# Fitting a Minibinder to a Viral Coil Containing Protein

A tyrosine lies on a strand of the target, a viral protein known as coil containing protein, and two helices of an 81-residue minibinder meet over its ring. Nearby, a second tyrosine and an isoleucine offer more hydrophobic surface.

Target sequence: MDNITATLRNWYPVQCTNKEMVIYGACYGDIHERFPDGEIIHTSGVKNRPLKEGDVIKTRNSKYLLGKKAD

Starting binder: SEGFTESEVRFIVSLLNALVKKYGLSVEGAFKVLEAFHEAEEENKKSFEEIEPKVIEFLKKEFGIKDPEELFEEVKKKYAN

Co-folded model of the target and the binder:
């Protein structure tokens, strides 16, 4: 909910290890102004789980709202 | 396979952003290139350097990019230092 760091559009999860994945996405609305809108980023490792549009992914330093998934 | 290392993930992201910024690919197009990397890794279980030619061919065929090898070398130099 509150304090979403940014939205990831076109997000694409890939398994990094048995237990963790990273999520690629186009970053929008970054409240810390680290990335311009549309910049492609990857998250730090997060625990493997099913993901859907509207989920909030908590990483070490950020909370990302998932928009539309990559086709 | 276990997928790409973190440094390989960073290289891929740098390459995708360069494709968008320098060659004018859409974000959707850049993510098709991302899929090409991961599909090639899954199918072949080869080193990153062995996957690279497959993605270079994909860039030429699907996006008409003339010399994607130069972009790969540019991005590699940033990560070699």
């Amino acid at each position: 909910m509150d304090n979403i760091t940014a939205t990831l559009r076109n997000w694409y999860p890939v398994q990094c290890t048995n237990k963790e994945m990273v999520i690629y996405g186009a970053c929008y609305g970054d409240i810390h102004e680290r990335f311009p809108d549309g910049e492609i980023i990857h998250t730090s490792g997060v625990k493997n789980r099913p993901l859907k549009e509207g989920d909030v992914i908590k990483t070490r330093n950020s909370k990302y709202l998932l928009g539309k998934k990559a086709d | 396979s276990e997928g790409f290392t973190e440094s390989e993930v960073r290289f891929i992201v740098s390459l995708l952003n360069a494709l968008v910024k320098k060659y004018g690919l859409s974000v959707e197009g850049a993510f098709k290139v991302l899929e090409a990397f991961h599909e090639a890794e899954e199918e072949n279980k080869k080193s990153f350097e062995e996957i690279e030619p497959k993605v270079i061919e994909f860039l030429k065929k699907e996006f008409g990019i003339k010399d994607p090898e130069e972009l790969f070398e540019e991005v590699k130099k940033k990560y070699a230092n």

Every structure and change in binding described here is a computer prediction, not an experimental observation.

At the start, the binder's first helix lays Val9 and Val13 against that central tyrosine, target Tyr24, and Leu16 against target Ile40. Its second helix covers target Tyr12 and Tyr24 with Phe31, Leu34 and His38. Each mutant is made from, and compared with, the working design, meaning the best one so far.

## The helices over the tyrosines

Q: Is predicted binding stronger or weaker for the V27I/F31M/E74K mutant?

A: Stronger. Binder Val27 touches only target Asn10, while the larger Ile27 also reaches Ala26 and Gly38. Binder Met31 keeps phenylalanine's contacts with target Gly25 and Ile40 but gives up Asn10 and both tyrosines. Position 74, in the binder's fourth helix, makes no lasting contact either way. No single mutation can take the credit, and all three carry forward.

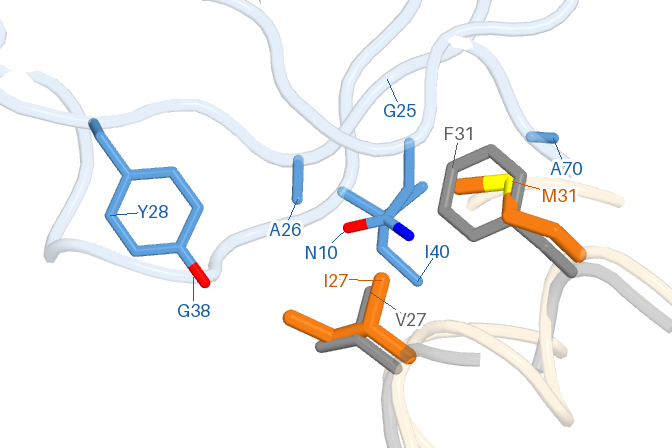
F31M and V27I near target Asn10, Ala26, Gly38 and Ile40, with old side chains gray, new ones orange and target residues blue. Each close-up shows one of several predicted models, with close polar atoms joined by dashes; the description keeps to bonds found in a majority of the models.

Q: Is L16Q/I27N/H38Y predicted to be a help, a hindrance or neither?

A: A major hindrance. The binder no longer has a reliable placement, so its new contacts are unknown. Polar amides replace the hydrophobic side chains that cover target Ile40 and Ala26, a plausible cost, though one that cannot be separated from H38Y.

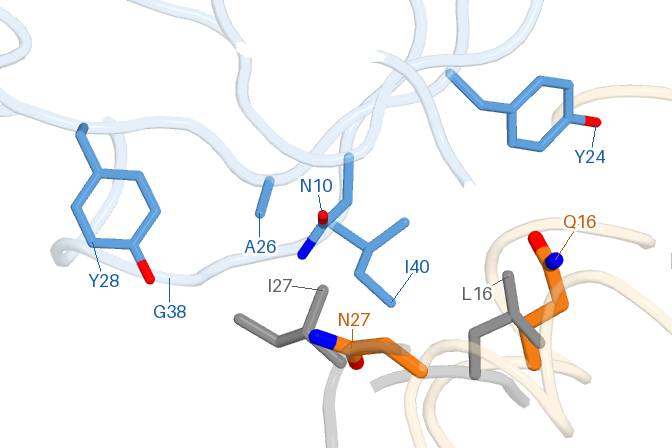
I27N and L16Q with target Asn10, Ala26, Gly38 and Ile40.

Q: Does H38N improve the computed affinity?

A: Yes, it improves. Like histidine, binder Asn38 rests against target Tyr12 and Val14, and its small amide adds a hydrogen bond to Tyr12. The binder's N-terminal loop also gains backbone hydrogen bonds, from Glu2 to target Thr17 and from Phe4 to target Gln15 and Thr17. That pairing may matter more than the local bond. Asn38 joins the working design.

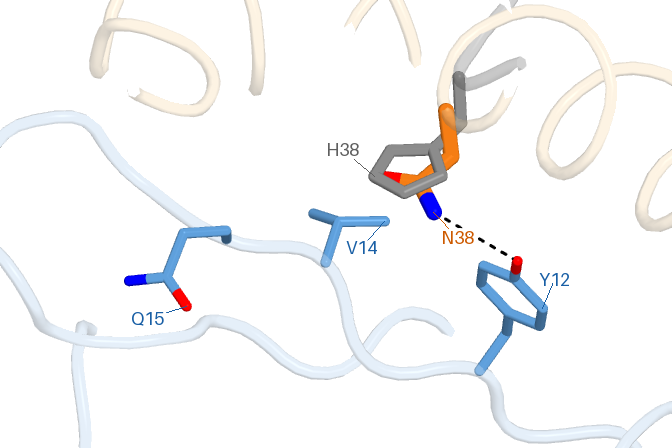
H38N beside target Tyr12, Val14 and Gln15.

Q: What does L34I do to modelled binding?

A: It weakens it. Binder Leu34 spans target Tyr12, Val14 and Tyr24, whereas isoleucine misses Val14. The salt bridge from binder Lys21 to target Glu39 also goes, despite some new packing elsewhere. Branching closer to the backbone seems to suit this spot less well, and Leu34 stays.

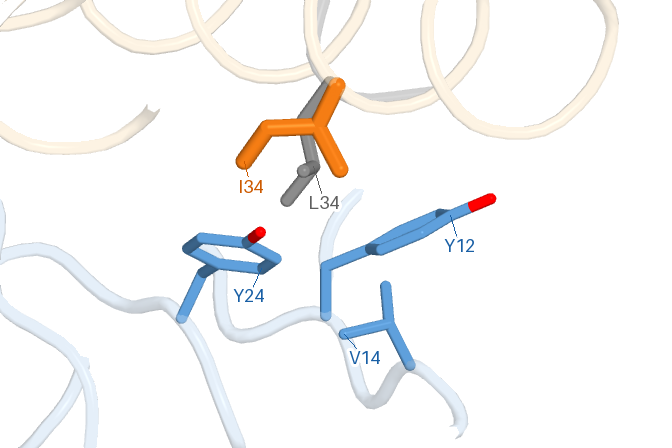
L34I against target Tyr12, Val14 and Tyr24.

## The middle of the second helix

Q: Is predicted binding better after M31Y, or not?

A: It is far worse. Binder Met31 lies against target Gly25, Ile40 and Ala70. Tyrosine keeps Ala70, trades the others for target Tyr12 and Tyr24, and hydrogen bonds to the target backbone at Asn10. Meanwhile the binder's N-terminal loop loses its backbone pairing, suggesting that the rigid ring shifts how the whole binder sits.

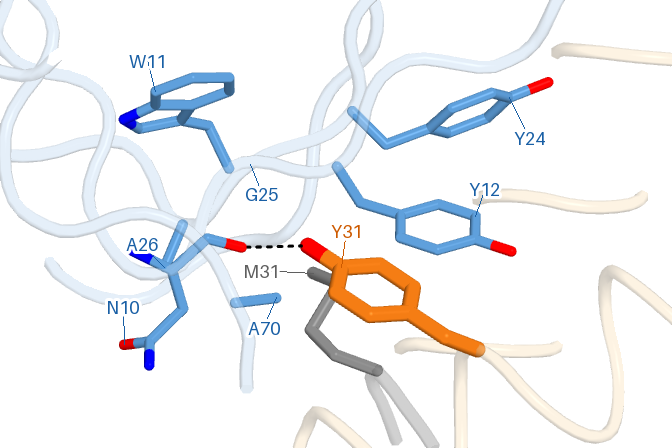
M31Y among target Asn10, Tyr12, Tyr24 and Ala70.

Q: Is M31A expected to hold the target more firmly than the working design does?

A: No, much less firmly. Alanine only grazes target Asn10, Tyr24 and Ala70, and loses methionine's hold on Gly25 and Ile40. Binder Ile27 picks up target Ile40, but a lone methyl group at position 31 probably leaves too much space unfilled.

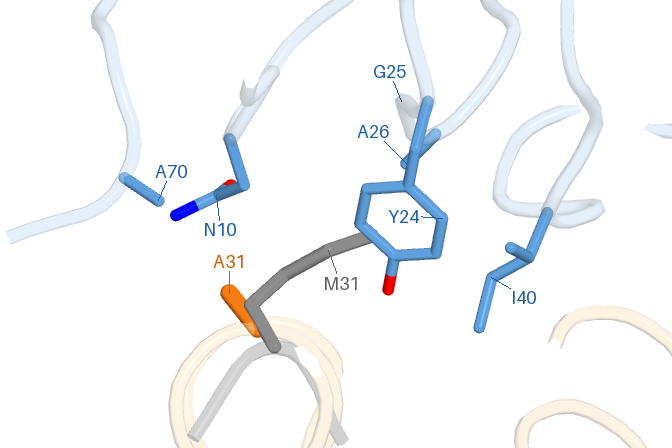
M31A with target Asn10, Tyr24, Gly25, Ile40 and Ala70.

Q: Which word fits the M31R mutant's computed binding, stronger or weaker?

A: Weaker, by a wide margin, with no dependable bound arrangement. Arginine is long and flexible like methionine, but it would bring a charge to the largely nonpolar patch at target Gly25, Ile40 and Ala70. Stripping water from that charge is likely to be costly. Met31 stays.

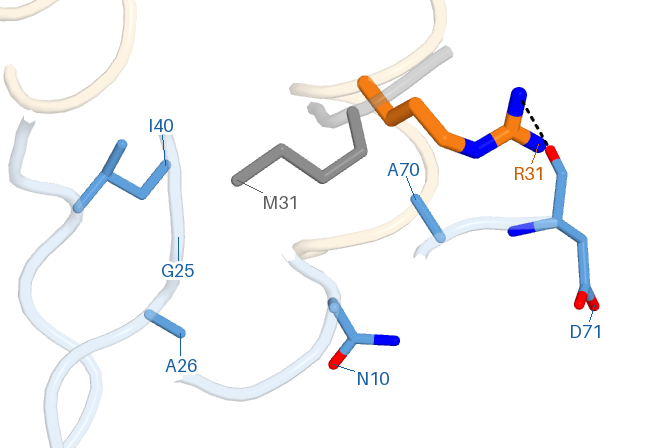
M31R near target Gly25, Ile40, Ala70 and Asp71.

Q: What is the verdict on E28M/A30R/L34Q for predicted binding: help, hindrance or neither?

A: A severe hindrance, and the geometry of the complex becomes uncertain. Binder Glu28 and Ala30 only brush target Asn10 and Ile40, respectively, while Leu34 sits on both target tyrosines. Making that leucine polar is the natural suspect, although the other mutations may contribute.

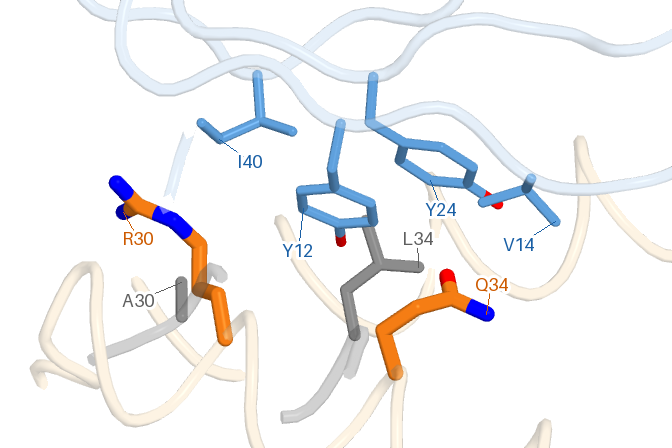
L34Q and A30R with target Tyr12, Val14, Tyr24 and Ile40.

Q: Does G3D/M31F/L34K raise the expected affinity?

A: No, it drops sharply, and no trustworthy complex emerges. Lysine puts a charge where binder Leu34 meets target Tyr12, Val14 and Tyr24, and aspartate replaces a flexible glycine in the binder's loop. Either could hurt. Phe31 docks in the starting design, so its return seems unlikely to be the whole explanation.

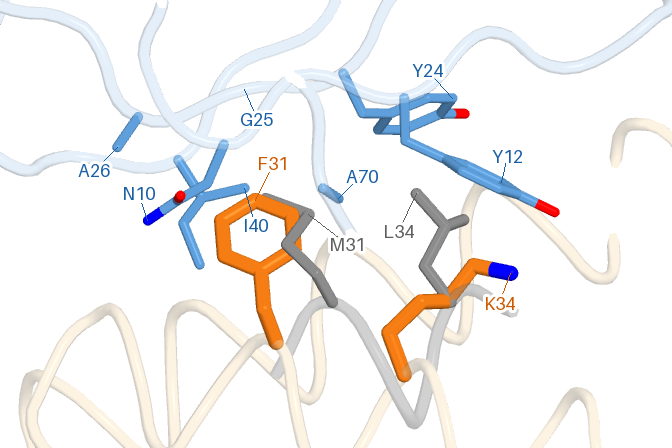
M31F and L34K near target Tyr12, Tyr24, Gly25 and Ile40.

## The face of the first helix

Q: What consequence does L16Y have for computed binding?

A: Binding becomes far weaker. Binder Leu16 normally leans on target Ile40, one aliphatic side chain against another. A bulky ring with a polar tip may not fit there, but the mutant cannot be placed reliably enough for contacts to show the cause.

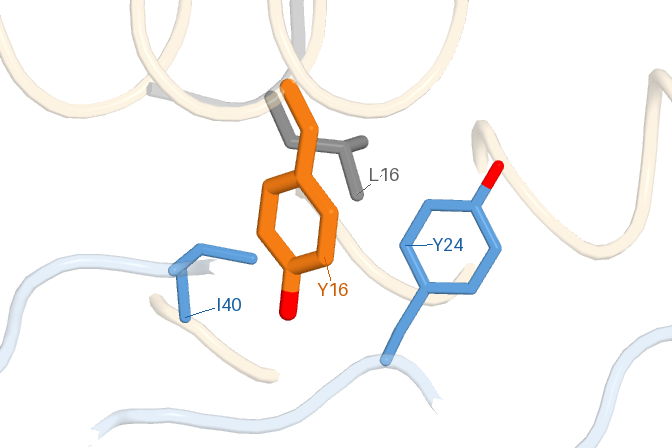
L16Y beside target Tyr24 and Ile40.

Q: Is modelled binding any better after I12Y?

A: No, it is worse. Both side chains at binder position 12 touch target Tyr24. Some packing appears elsewhere, but binder Val9 no longer packs against Tyr24, and hydrogen bonds vanish from binder Glu2 to target Thr17 and from binder Asn17 to target Glu39. The larger ring apparently unsettles the surrounding interface. Ile12 stays.

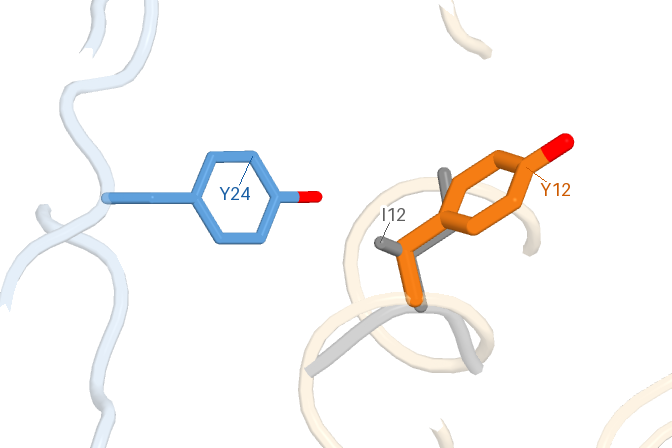
Binder mutation I12Y next to target Tyr24.

## The N-terminal loop and the rim

Q: Does G3R leave the target bound more firmly in the prediction?

A: No, less firmly. Binder Gly3 skims target Gln15, Cys16 and Thr17. Arginine settles against Cys16 and forms a backbone hydrogen bond with it, but binder Glu2 and Phe4 lose their own bonds to that stretch. The loop seems to exchange its pairing for a poorer one.

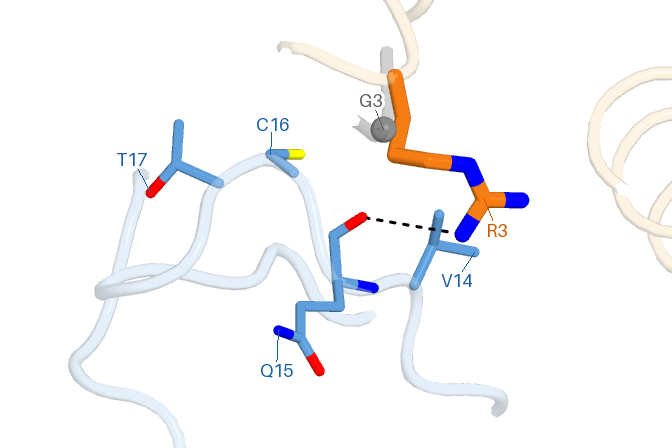
G3R alongside target Val14, Gln15, Cys16 and Thr17.

Q: Stronger or weaker: how is the N38M mutant predicted to bind?

A: Neither; about equally well. Methionine keeps the packing against target Tyr12 and Val14 but drops asparagine's hydrogen bond, while binder Phe4 gains contact with target Val14. The bond therefore looks replaceable. With no clear gain, the working design keeps Asn38.

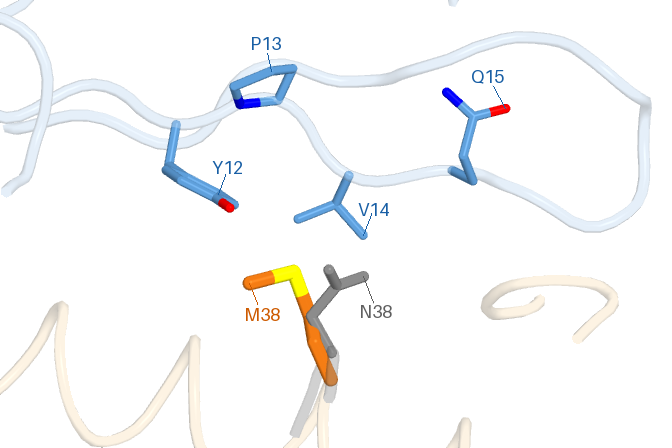
N38M with target Tyr12, Pro13, Val14 and Gln15.

Q: Does G3V help modelled binding, hinder it or do neither?

A: It hinders. Valine makes closer contact than glycine with target Gln15 and Cys16, and bonds to the Cys16 backbone. Again, binder Glu2 and Phe4 lose their pairing. Two very different side chains cause the same loss, which suggests that the loop depends on glycine's small size or backbone freedom.

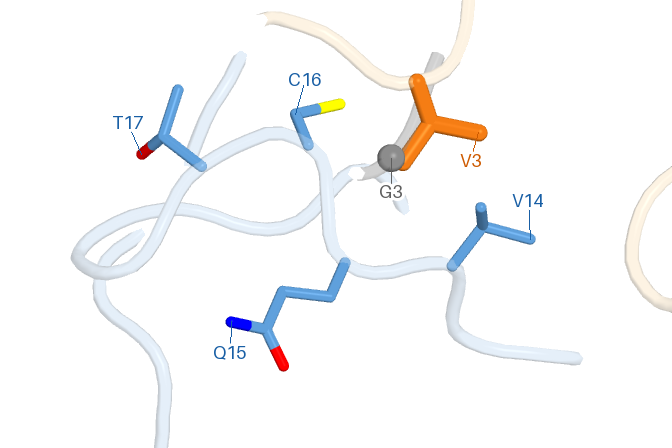
G3V beside target Gln15, Cys16 and Thr17.

Q: Does computed affinity improve with V9M/E35I/N38W?

A: No, it holds about steady. Each new side chain reaches something extra: binder Met9 adds target Cys16, Ile35 adds target Ala70, and Trp38 adds target Gln15. However, asparagine's hydrogen bond goes, binder Leu34 loses target Val14, and binder Met31 trades target Gly25 and Ala70 for Tyr24. Gains and losses may cancel, and none of these mutations is kept.

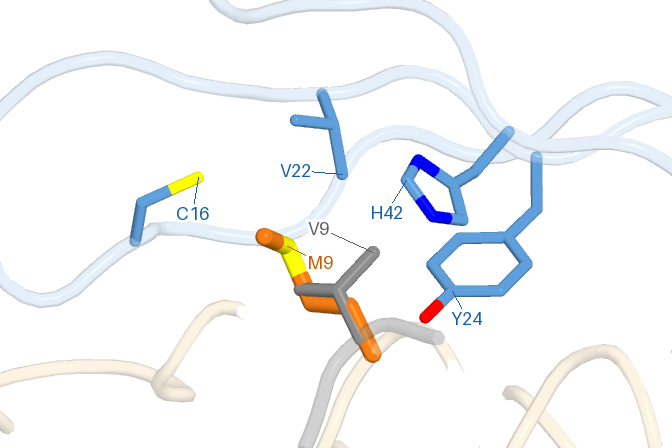
V9M among target Cys16, Val22, Tyr24 and His42.

Q: What effect is T5I expected to have on binding?

A: It weakens it. Binder Thr5 lightly touches target Thr17, and isoleucine finds no consistent partner. Binder Phe4 loses its backbone bonds, and Val9 comes away from target Val22. Threonine may help shape the turn into the first helix, though its slight target contact does not explain the result.

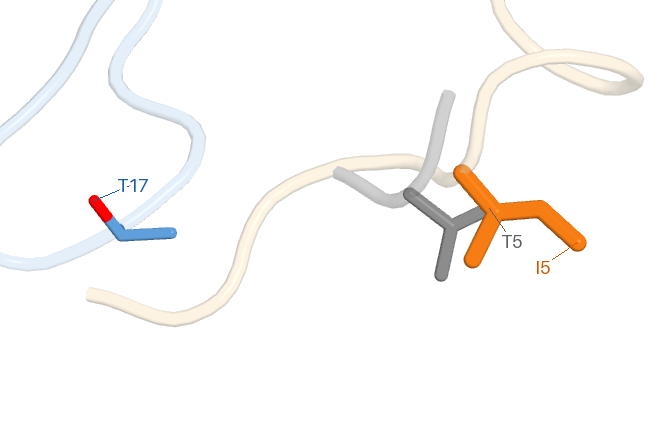
T5I near target Thr17.

Q: Is predicted binding better after E35K, or not?

A: Better, yes. Binder Glu35 rests only on target Tyr12. Lysine keeps that contact, adds target Ala70 and hydrogen bonds to the backbone of Ala70 and Asp71. Its amino group can donate to backbone carbonyls, as glutamate cannot, which probably explains the gain. Elsewhere, binder Phe4 picks up target Val14, and Met31 moves from target Gly25 and Ile40 to Tyr24. Lys35 is kept.

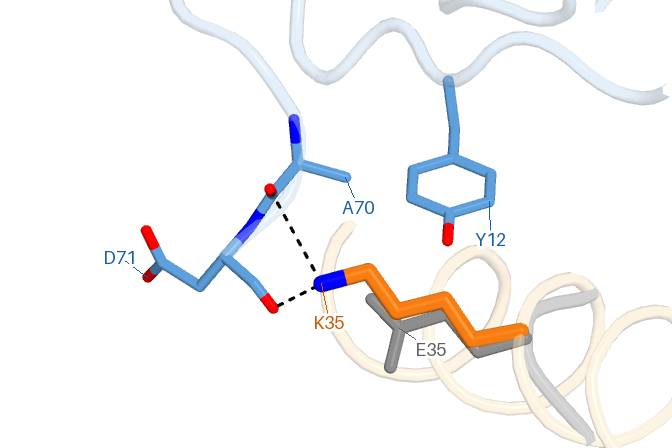
E35K with target Tyr12, Ala70 and Asp71.

## The whole interface

The best design carries V27I/F31M/E35K/H38N/E74K. It is predicted to bind far better than the starting binder, and its interface is modelled with confidence.

Final sequence: SEGFTESEVRFIVSLLNALVKKYGLSIEGAMKVLKAFNEAEEENKKSFEEIEPKVIEFLKKEFGIKDPEELFEKVKKKYAN

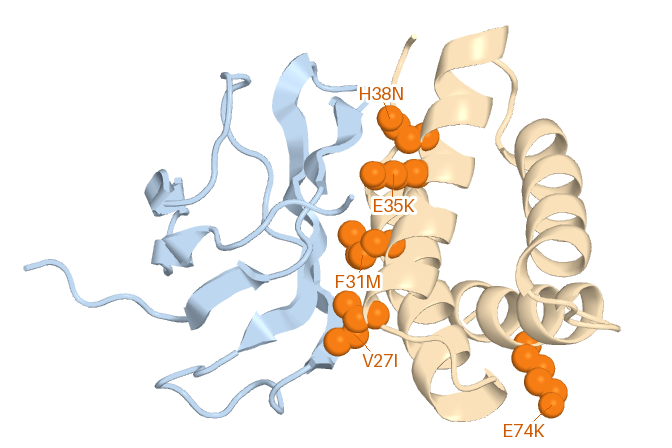
The final complex, with the target pale blue, the binder pale orange and side chains that differ from the start as orange spheres.

The predictions favor a center of nonpolar, nonaromatic side chains. On the binder's first helix, that means Ile12 against target Tyr24 and Leu16 against target Ile40, with tyrosine disfavored at both. On the second, it means Leu34 across the target tyrosines and a flexible Met31, where alanine, tyrosine and arginine all fare much worse. Binder Val9, Val13 and Ile27 extend this surface, though none is tested alone.

Around that center, the favored design makes polar contacts: binder Asn17 to the target backbone at Ile40, Lys21 to target Glu39, and the long donor Lys35 to the target backbone at Ala70 and Asp71. Binder position 38 is more forgiving, with asparagine ahead of histidine and methionine about level with asparagine. Gly3 and Thr5 appear to keep the binder's loop paired with target Gln15 and Thr17.

The predictions argue against putting charges, cavities or bulky rings in the center, and against gaining a local contact at the cost of the loop's backbone pairing.